Mutational analysis of a nanobody against a DUF2147 domain-containing protein

The target, a DUF2147 domain-containing protein: MRSIIIAAALALSAFTAQAAEPIEGNWKTASGATAQIAPCGGAYCVTLKSGKHNGKQIGKMSGSGESYKGEITDPETDKTYAGSGSVSGNSLKMRGCVMAVLCKTQTWSRL

The starting nanobody: QVQLQESGGGSVQPGGSLTLSCAASGYSISTYHVGWFRQAPGKENEGVAAIDADGGSTTYADSVKGRFTISRDNAKDTVYLRMNSLKPEDTAIYYCASVPSKGYSFFGNLYWGQGTQVTVSS

Folding the sequences together gives this model.
Amino acid sequence: MRSIIIAAALALSAFTAQAAEPIEGNWKTASGATAQIAPCGGAYCVTLKSGKHNGKQIGKMSGSGESYKGEITDPETDKTYAGSGSVSGNSLKMRGCVMAVLCKTQTWSRL
Amino acid sequence: QVQLQESGGGSVQPGGSLTLSCAASGYSISTYHVGWFRQAPGKENEGVAAIDADGGSTTYADSVKGRFTISRDNAKDTVYLRMNSLKPEDTAIYYCASVPSKGYSFFGNLYWGQGTQVTVSS
């Protein structure tokens, strides 16, 4: 009697943890709400996690290190503006501009 | 009631000058960032120039740098756009808008004026 032993090779894929970029994490916004910044489709999505607009995406940023560019959406009006972010340790300066010229900056703190 | 009103538009020949005014009523412009915007026929609205609330920082679109100057007079609650060396492509309706320098959100609702027509033609 010949027993056929089928050896199934289990390919263990090693998960390589990617280093988090400085913009990633939870931030306290100027309104006091929590915003989460996390990878999304090759960029970093900014999503509110508390407050009146909990669950709403309010930004999408691309970049690395301390400098990021993209879009910011005002959750009250749903209008989208050109945006940028600058990370310095536990501070994130979020800047939005109306049509490239009329700009405003908020400072968010890391939670 | 809070309002912005543009004035000073008109028709000029190429190379001419105009000064636009953006006058605020119902509030003090001193704590507001103010921008000038324009919409030419058949085109999207575009930014022209802005001045922040502290009066120190100005921004210009590349197409107007060296020709236009934005300034503010907080005592009169008015922001000005001096336009020199005007070209046919500067023909547009010009709008001003203001936003508080402080606040909880980026922009919220902008305060917009009604617009003033600038026409540059021979």

The site is mostly β-strand. Target V98, M99, V101 and L102 form a hydrophobic patch, met by nanobody framework F37 and N45, CDR2 A50 and T59, and CDR3 V99 and L110. CDR3 also lays F106 and F107 across the strands around target G96, and its backbone hydrogen-bonds to target D74, K104 and Q106.

Every structure and binding effect described here is predicted by computation, not measured. Both chains are numbered sequentially, without antibody numbering. Mutations are always in the nanobody, and each mutant is compared with the parent, the best design so far.

1. The first mutant is A50Y/F106S/L110M. A50 touches target V101 and L102; F106 covers target I72, M94, R95, G96 and Q106; L110 meets target V98. The mutant scores far below the parent and cannot be placed reliably. Lost aromatic packing at 106 or crowding at 50 could each be responsible.

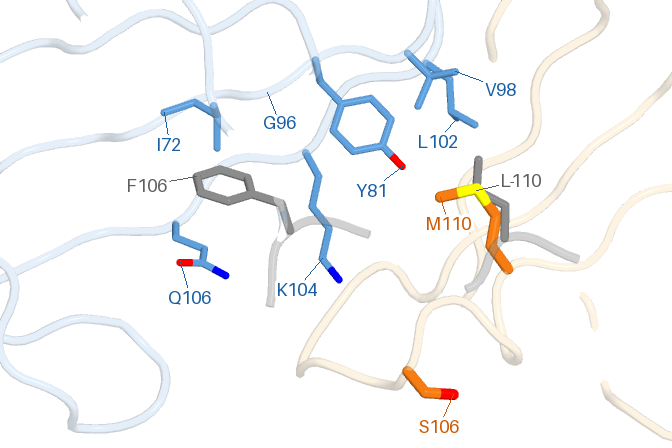
F106S/L110M overlaid on the parent's pose near target I72, V98 and Q106, with old side chains gray, new ones orange and target residues blue, as in all close-ups. Only one of the repeated predictions is pictured each time, with dashes for its possible hydrogen bonds; the text follows the consensus of the predictions, so the two can differ.

2. F107D replaces a CDR3 ring lying against target Y81, G96, C97, V98, C103 and K104. Predicted affinity is much lower, and no dependable complex emerges. Aspartate probably fails to fill this largely nonpolar site and pays heavily to bury its charge.

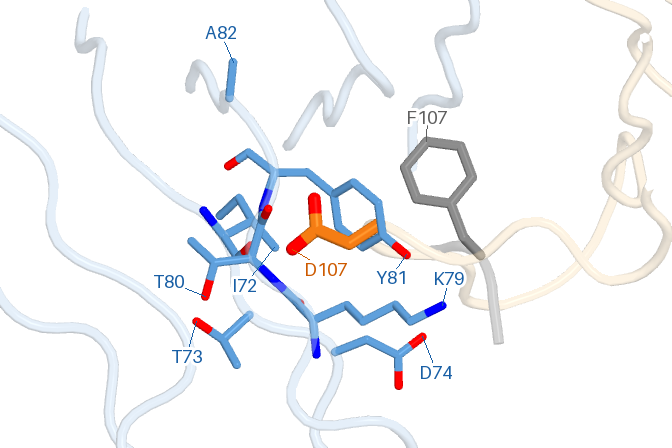
F107D overlaid on the parent's pose, with target D74, K79 and Y81.

3. A50G/S105R/F106L alters two packing residues and S105, whose backbone hydrogen-bonds to target K104. Predicted binding is essentially unchanged, so the parent stays. R105 forms a salt bridge with target D74 and reaches E76, but L106 loses target M94, R95 and G96, and G50 only grazes target V101. Gains and losses may cancel.

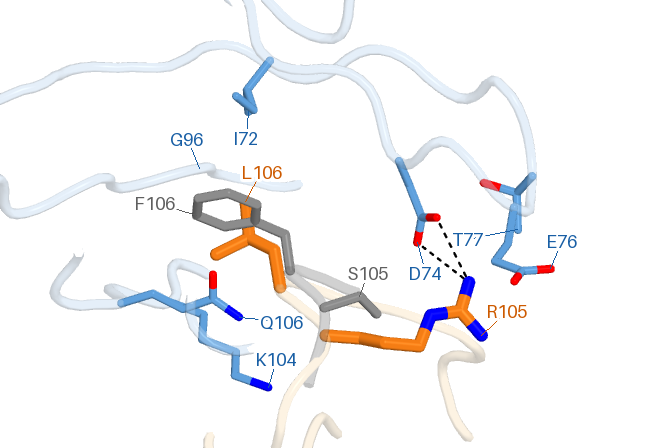
S105R/F106L with target I72, D74, E76 and Q106.

4. G35R/S101G/G103D changes peripheral residues: G35 in CDR1 brushes target L102, while S101 and G103 in CDR3 lightly touch target K104. Predicted binding is sharply reduced, and the binding mode becomes uncertain. Such faint contacts explain little; replacing glycines may crowd the interface or distort CDR3.

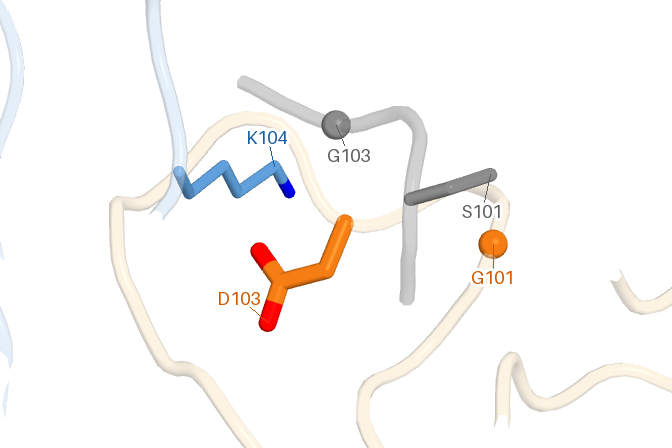
S101G/G103D with target K104.

5. A50P/V99A/F106M changes A50 and V99, both touching target L102, and the ring at 106. This combination scores far below the parent, without a trustworthy placement. Proline may disturb the CDR2 backbone, and the other mutations may thin the hydrophobic packing, but the effects cannot be separated.

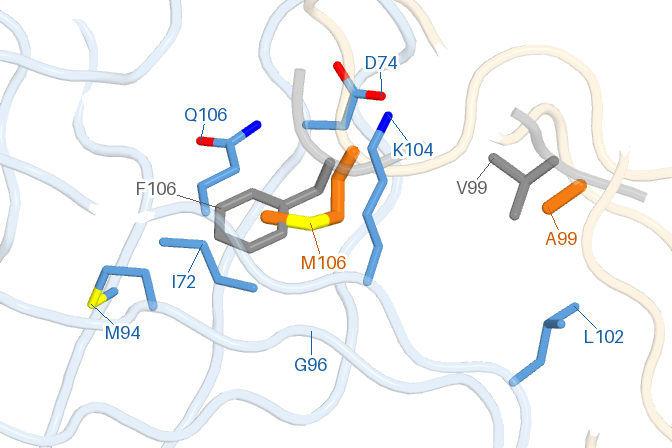
V99A/F106M with target I72, M94 and L102.

6. S105Y enlarges the serine that engages target K104 through its backbone. The mutation is predicted to strengthen binding, and the mutant becomes the parent. Y105 keeps that bond, rests against target H53, P75 and E76, and hydrogen-bonds to H53 and E76. A ring with a polar tip seems well suited to these loops, and evidently outweighs a lost backbone bond from nanobody K102.

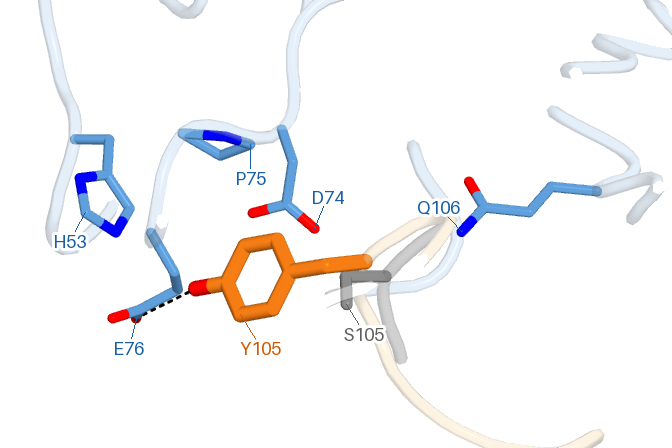
S105Y with target H53, P75 and E76.

7. L110F puts a ring in place of the CDR3 leucine touching target V98. Predicted affinity is lower. F110 keeps V98 and adds target L102, so the contacts do not explain the decline.

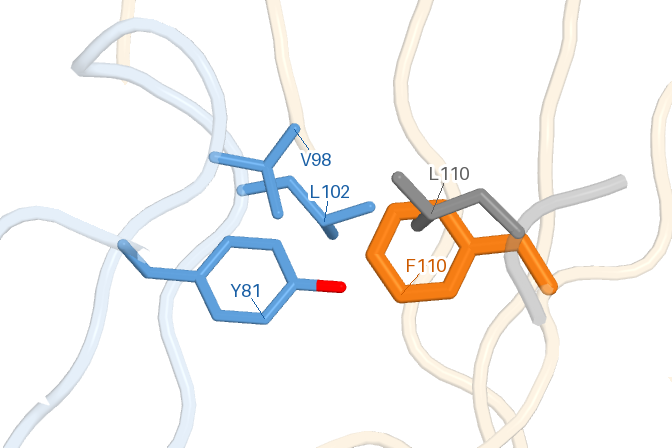
L110F with target Y81, V98 and L102.

8. S101I/F106W/L110F combines that mutation with changes to S101, which skims target K104, and F106, which spans the strands from target I72 to Q106. The triple mutant scores above the parent and replaces it. W106 additionally reaches target D74 and Y81, F110 again adds target L102, and I101 remains marginal. The broader indole is a plausible contributor, especially as L110F alone scores lower, but no mutant isolates it.

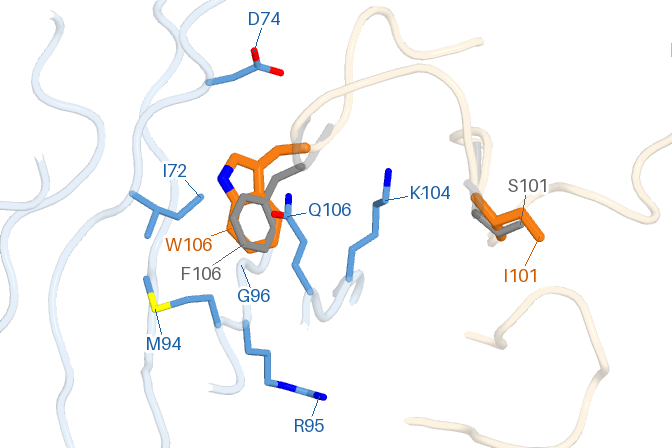
S101I/F106W with target I72, D74, M94 and K104.

9. V99I/Y104N/F110L changes V99 beside target L102, Y104 at the fringe of target K104, and F110 on target V98 and L102. Predicted binding is reduced. I99 gains target K104 and N104 meets target S31, but L110 loses target L102 and F107 loses target C103. Looser hydrophobic packing may be the cause, though this does not establish that phenylalanine is preferable at 110.

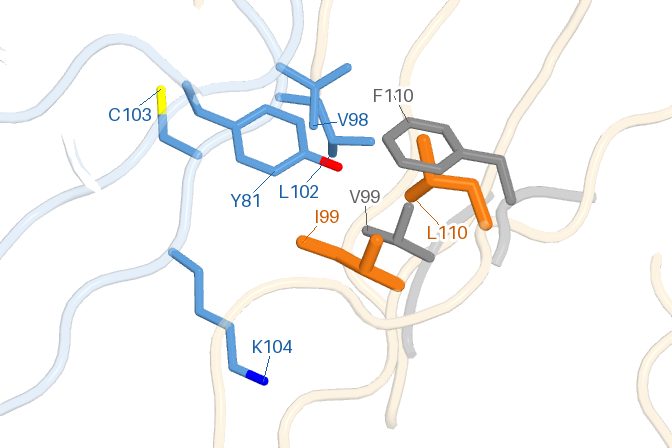
V99I/F110L with target V98, L102 and K104.

10. A50W introduces the largest side chain where a methyl group meets target V101 and L102. It is predicted to weaken binding greatly. W50 retains only L102, and nanobody F37 and V99 both lose that residue. The indole probably displaces its neighbors from the patch. A size limit would also fit the A50Y-containing mutant and the tolerated A50G-containing one.

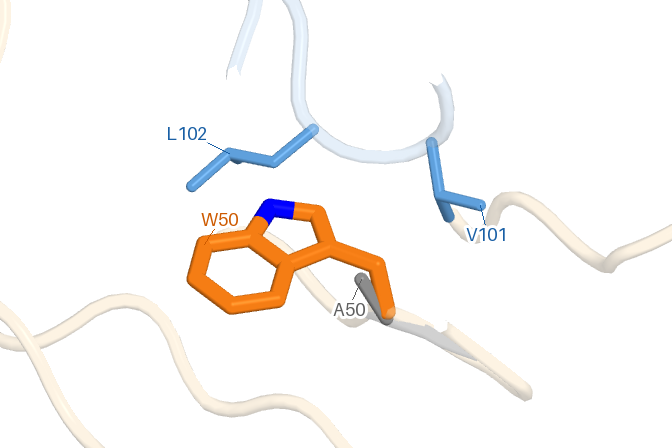
A50W with target V101 and L102, the parent overlaid on the mutant's pose.

11. F110Y adds a hydroxyl to the ring touching target V98 and L102. The mutant scores below the parent. Y110 keeps V98 but loses L102, perhaps because the polar tip sits poorly on this hydrophobic patch.

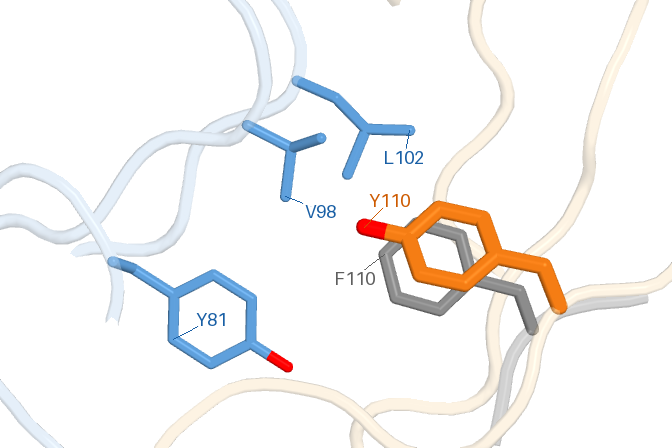
F110Y with target Y81, V98 and L102.

12. Y105D removes a ring that, in this parent, lies against target S31, I58 and P75. Predicted affinity is lower. Of these, D105 retains only P75, although the backbone bond to target Q106 survives. Aspartate likely covers too little surface, and its charge may be unwelcome near target D74 and E76.

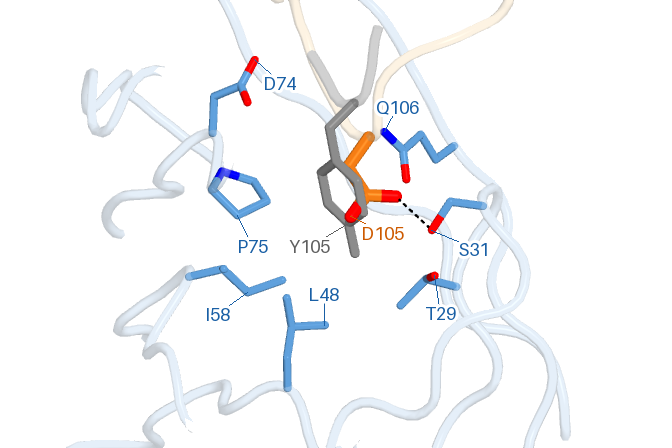
Y105D with target S31, I58, D74 and P75.

13. T31G removes a CDR1 side chain with no persistent target contact. Predicted binding is improved, and this mutant becomes the parent. G31 makes no steady contact either, although Y105 regains target E76. Any benefit is presumably indirect, perhaps through loop conformation; the contacts leave it unexplained.

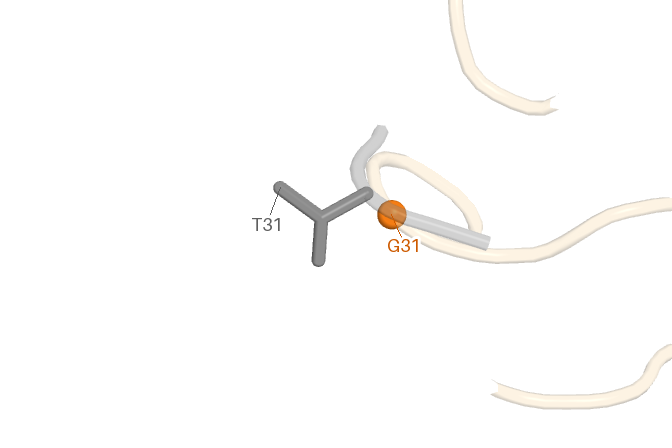
T31G, with no target residue close enough to be drawn.

14. F107Y adds a hydroxyl to the ring set among target Y81, G96, V98, L102, C103 and K104. This is predicted to weaken binding. Y107 hydrogen-bonds to the target backbone at G96, L102 and K104, but loses target C103, while Y105 loses target E76. The new bonds may not repay the cost of burying a hydroxyl. Together with F107D, this suggests a preference for a wholly nonpolar side chain.

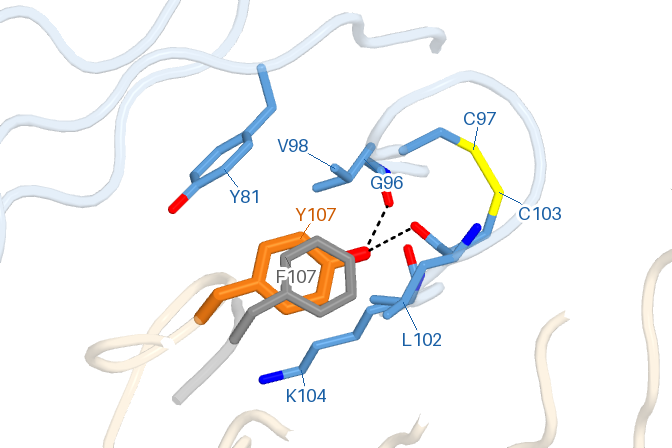
F107Y with target Y81, G96, L102 and K104.

15. Y104T/W106N/F107D replaces Y104, whose backbone bonds to target K104, and both rings covering the strands around target G96. The mutant scores far below the parent, with no credible docked arrangement. F107D alone has a similar effect in the starting design, so the part played by the other mutations is unknown.

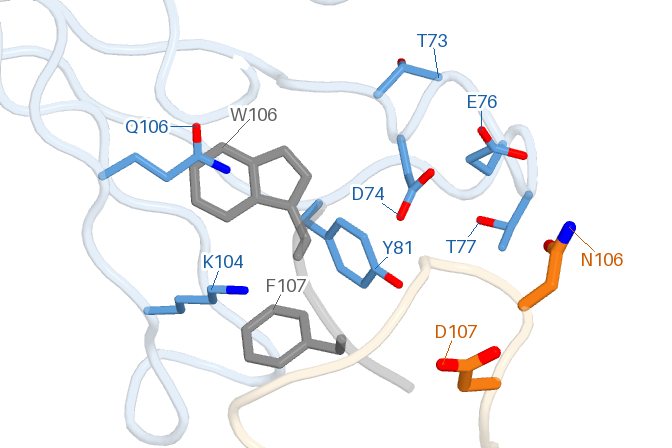
W106N/F107D overlaid on the parent's pose, with target D74, Y81 and K104.

16. T59S/Y105D/N109H changes T59 against target V101, Y105 against target S31, H53, P75 and E76, and N109, which grazes target K79. Predicted affinity is much lower. S59 hydrogen-bonds to the backbone of target V101, but D105 keeps only P75 among those loop residues and H109 has no lasting contact. Nanobody H33 also loses its bond to the backbone of target C103. Y105D probably contributes, as it does alone, and the other mutations may deepen the loss.

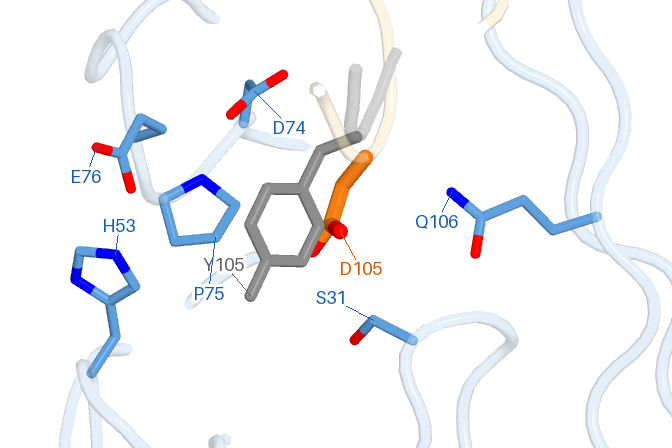
Y105D with target S31, H53, P75 and E76.

The best design is mutant 13, which carries T31G/S101I/S105Y/F106W/L110F. It scores far above the starting nanobody, and its interface is predicted with confidence.

Its sequence: QVQLQESGGGSVQPGGSLTLSCAASGYSISGYHVGWFRQAPGKENEGVAAIDADGGSTTYADSVKGRFTISRDNAKDTVYLRMNSLKPEDTAIYYCASVPIKGYYWFGNFYWGQGTQVTVSS

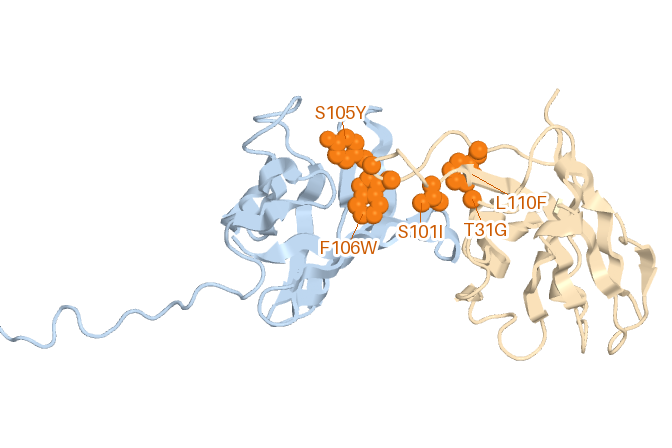
The final complex, with the target pale blue, the nanobody pale orange and side chains that differ from the start shown as orange spheres.

Against this target, the predictions favor three consecutive aromatic residues in CDR3, supported by backbone hydrogen bonds to target K104 and Q106. Position 105 suits tyrosine, reaching the target loops at S31, H53, P75 and E76. Position 106 suits a broad ring over target I72, Y81 and M94 to G96, although tryptophan's advantage is seen only in combination. Position 107 suits phenylalanine, in the largely nonpolar site beside target Y81, V98 and C103.

The target patch from V98 to L102 is best met by a small residue at nanobody position 50 and hydrophobic neighbors at 37, 99 and 110. At 110, phenylalanine scores above tyrosine, but its merit over leucine is unsettled. Glycine is favored at nanobody position 31, outside the interface. The predictions argue against bulk at 50, aspartate at 105 or 107, and a ring hydroxyl at 107 or 110, and they show that extra contacts or hydrogen bonds do not by themselves raise predicted affinity.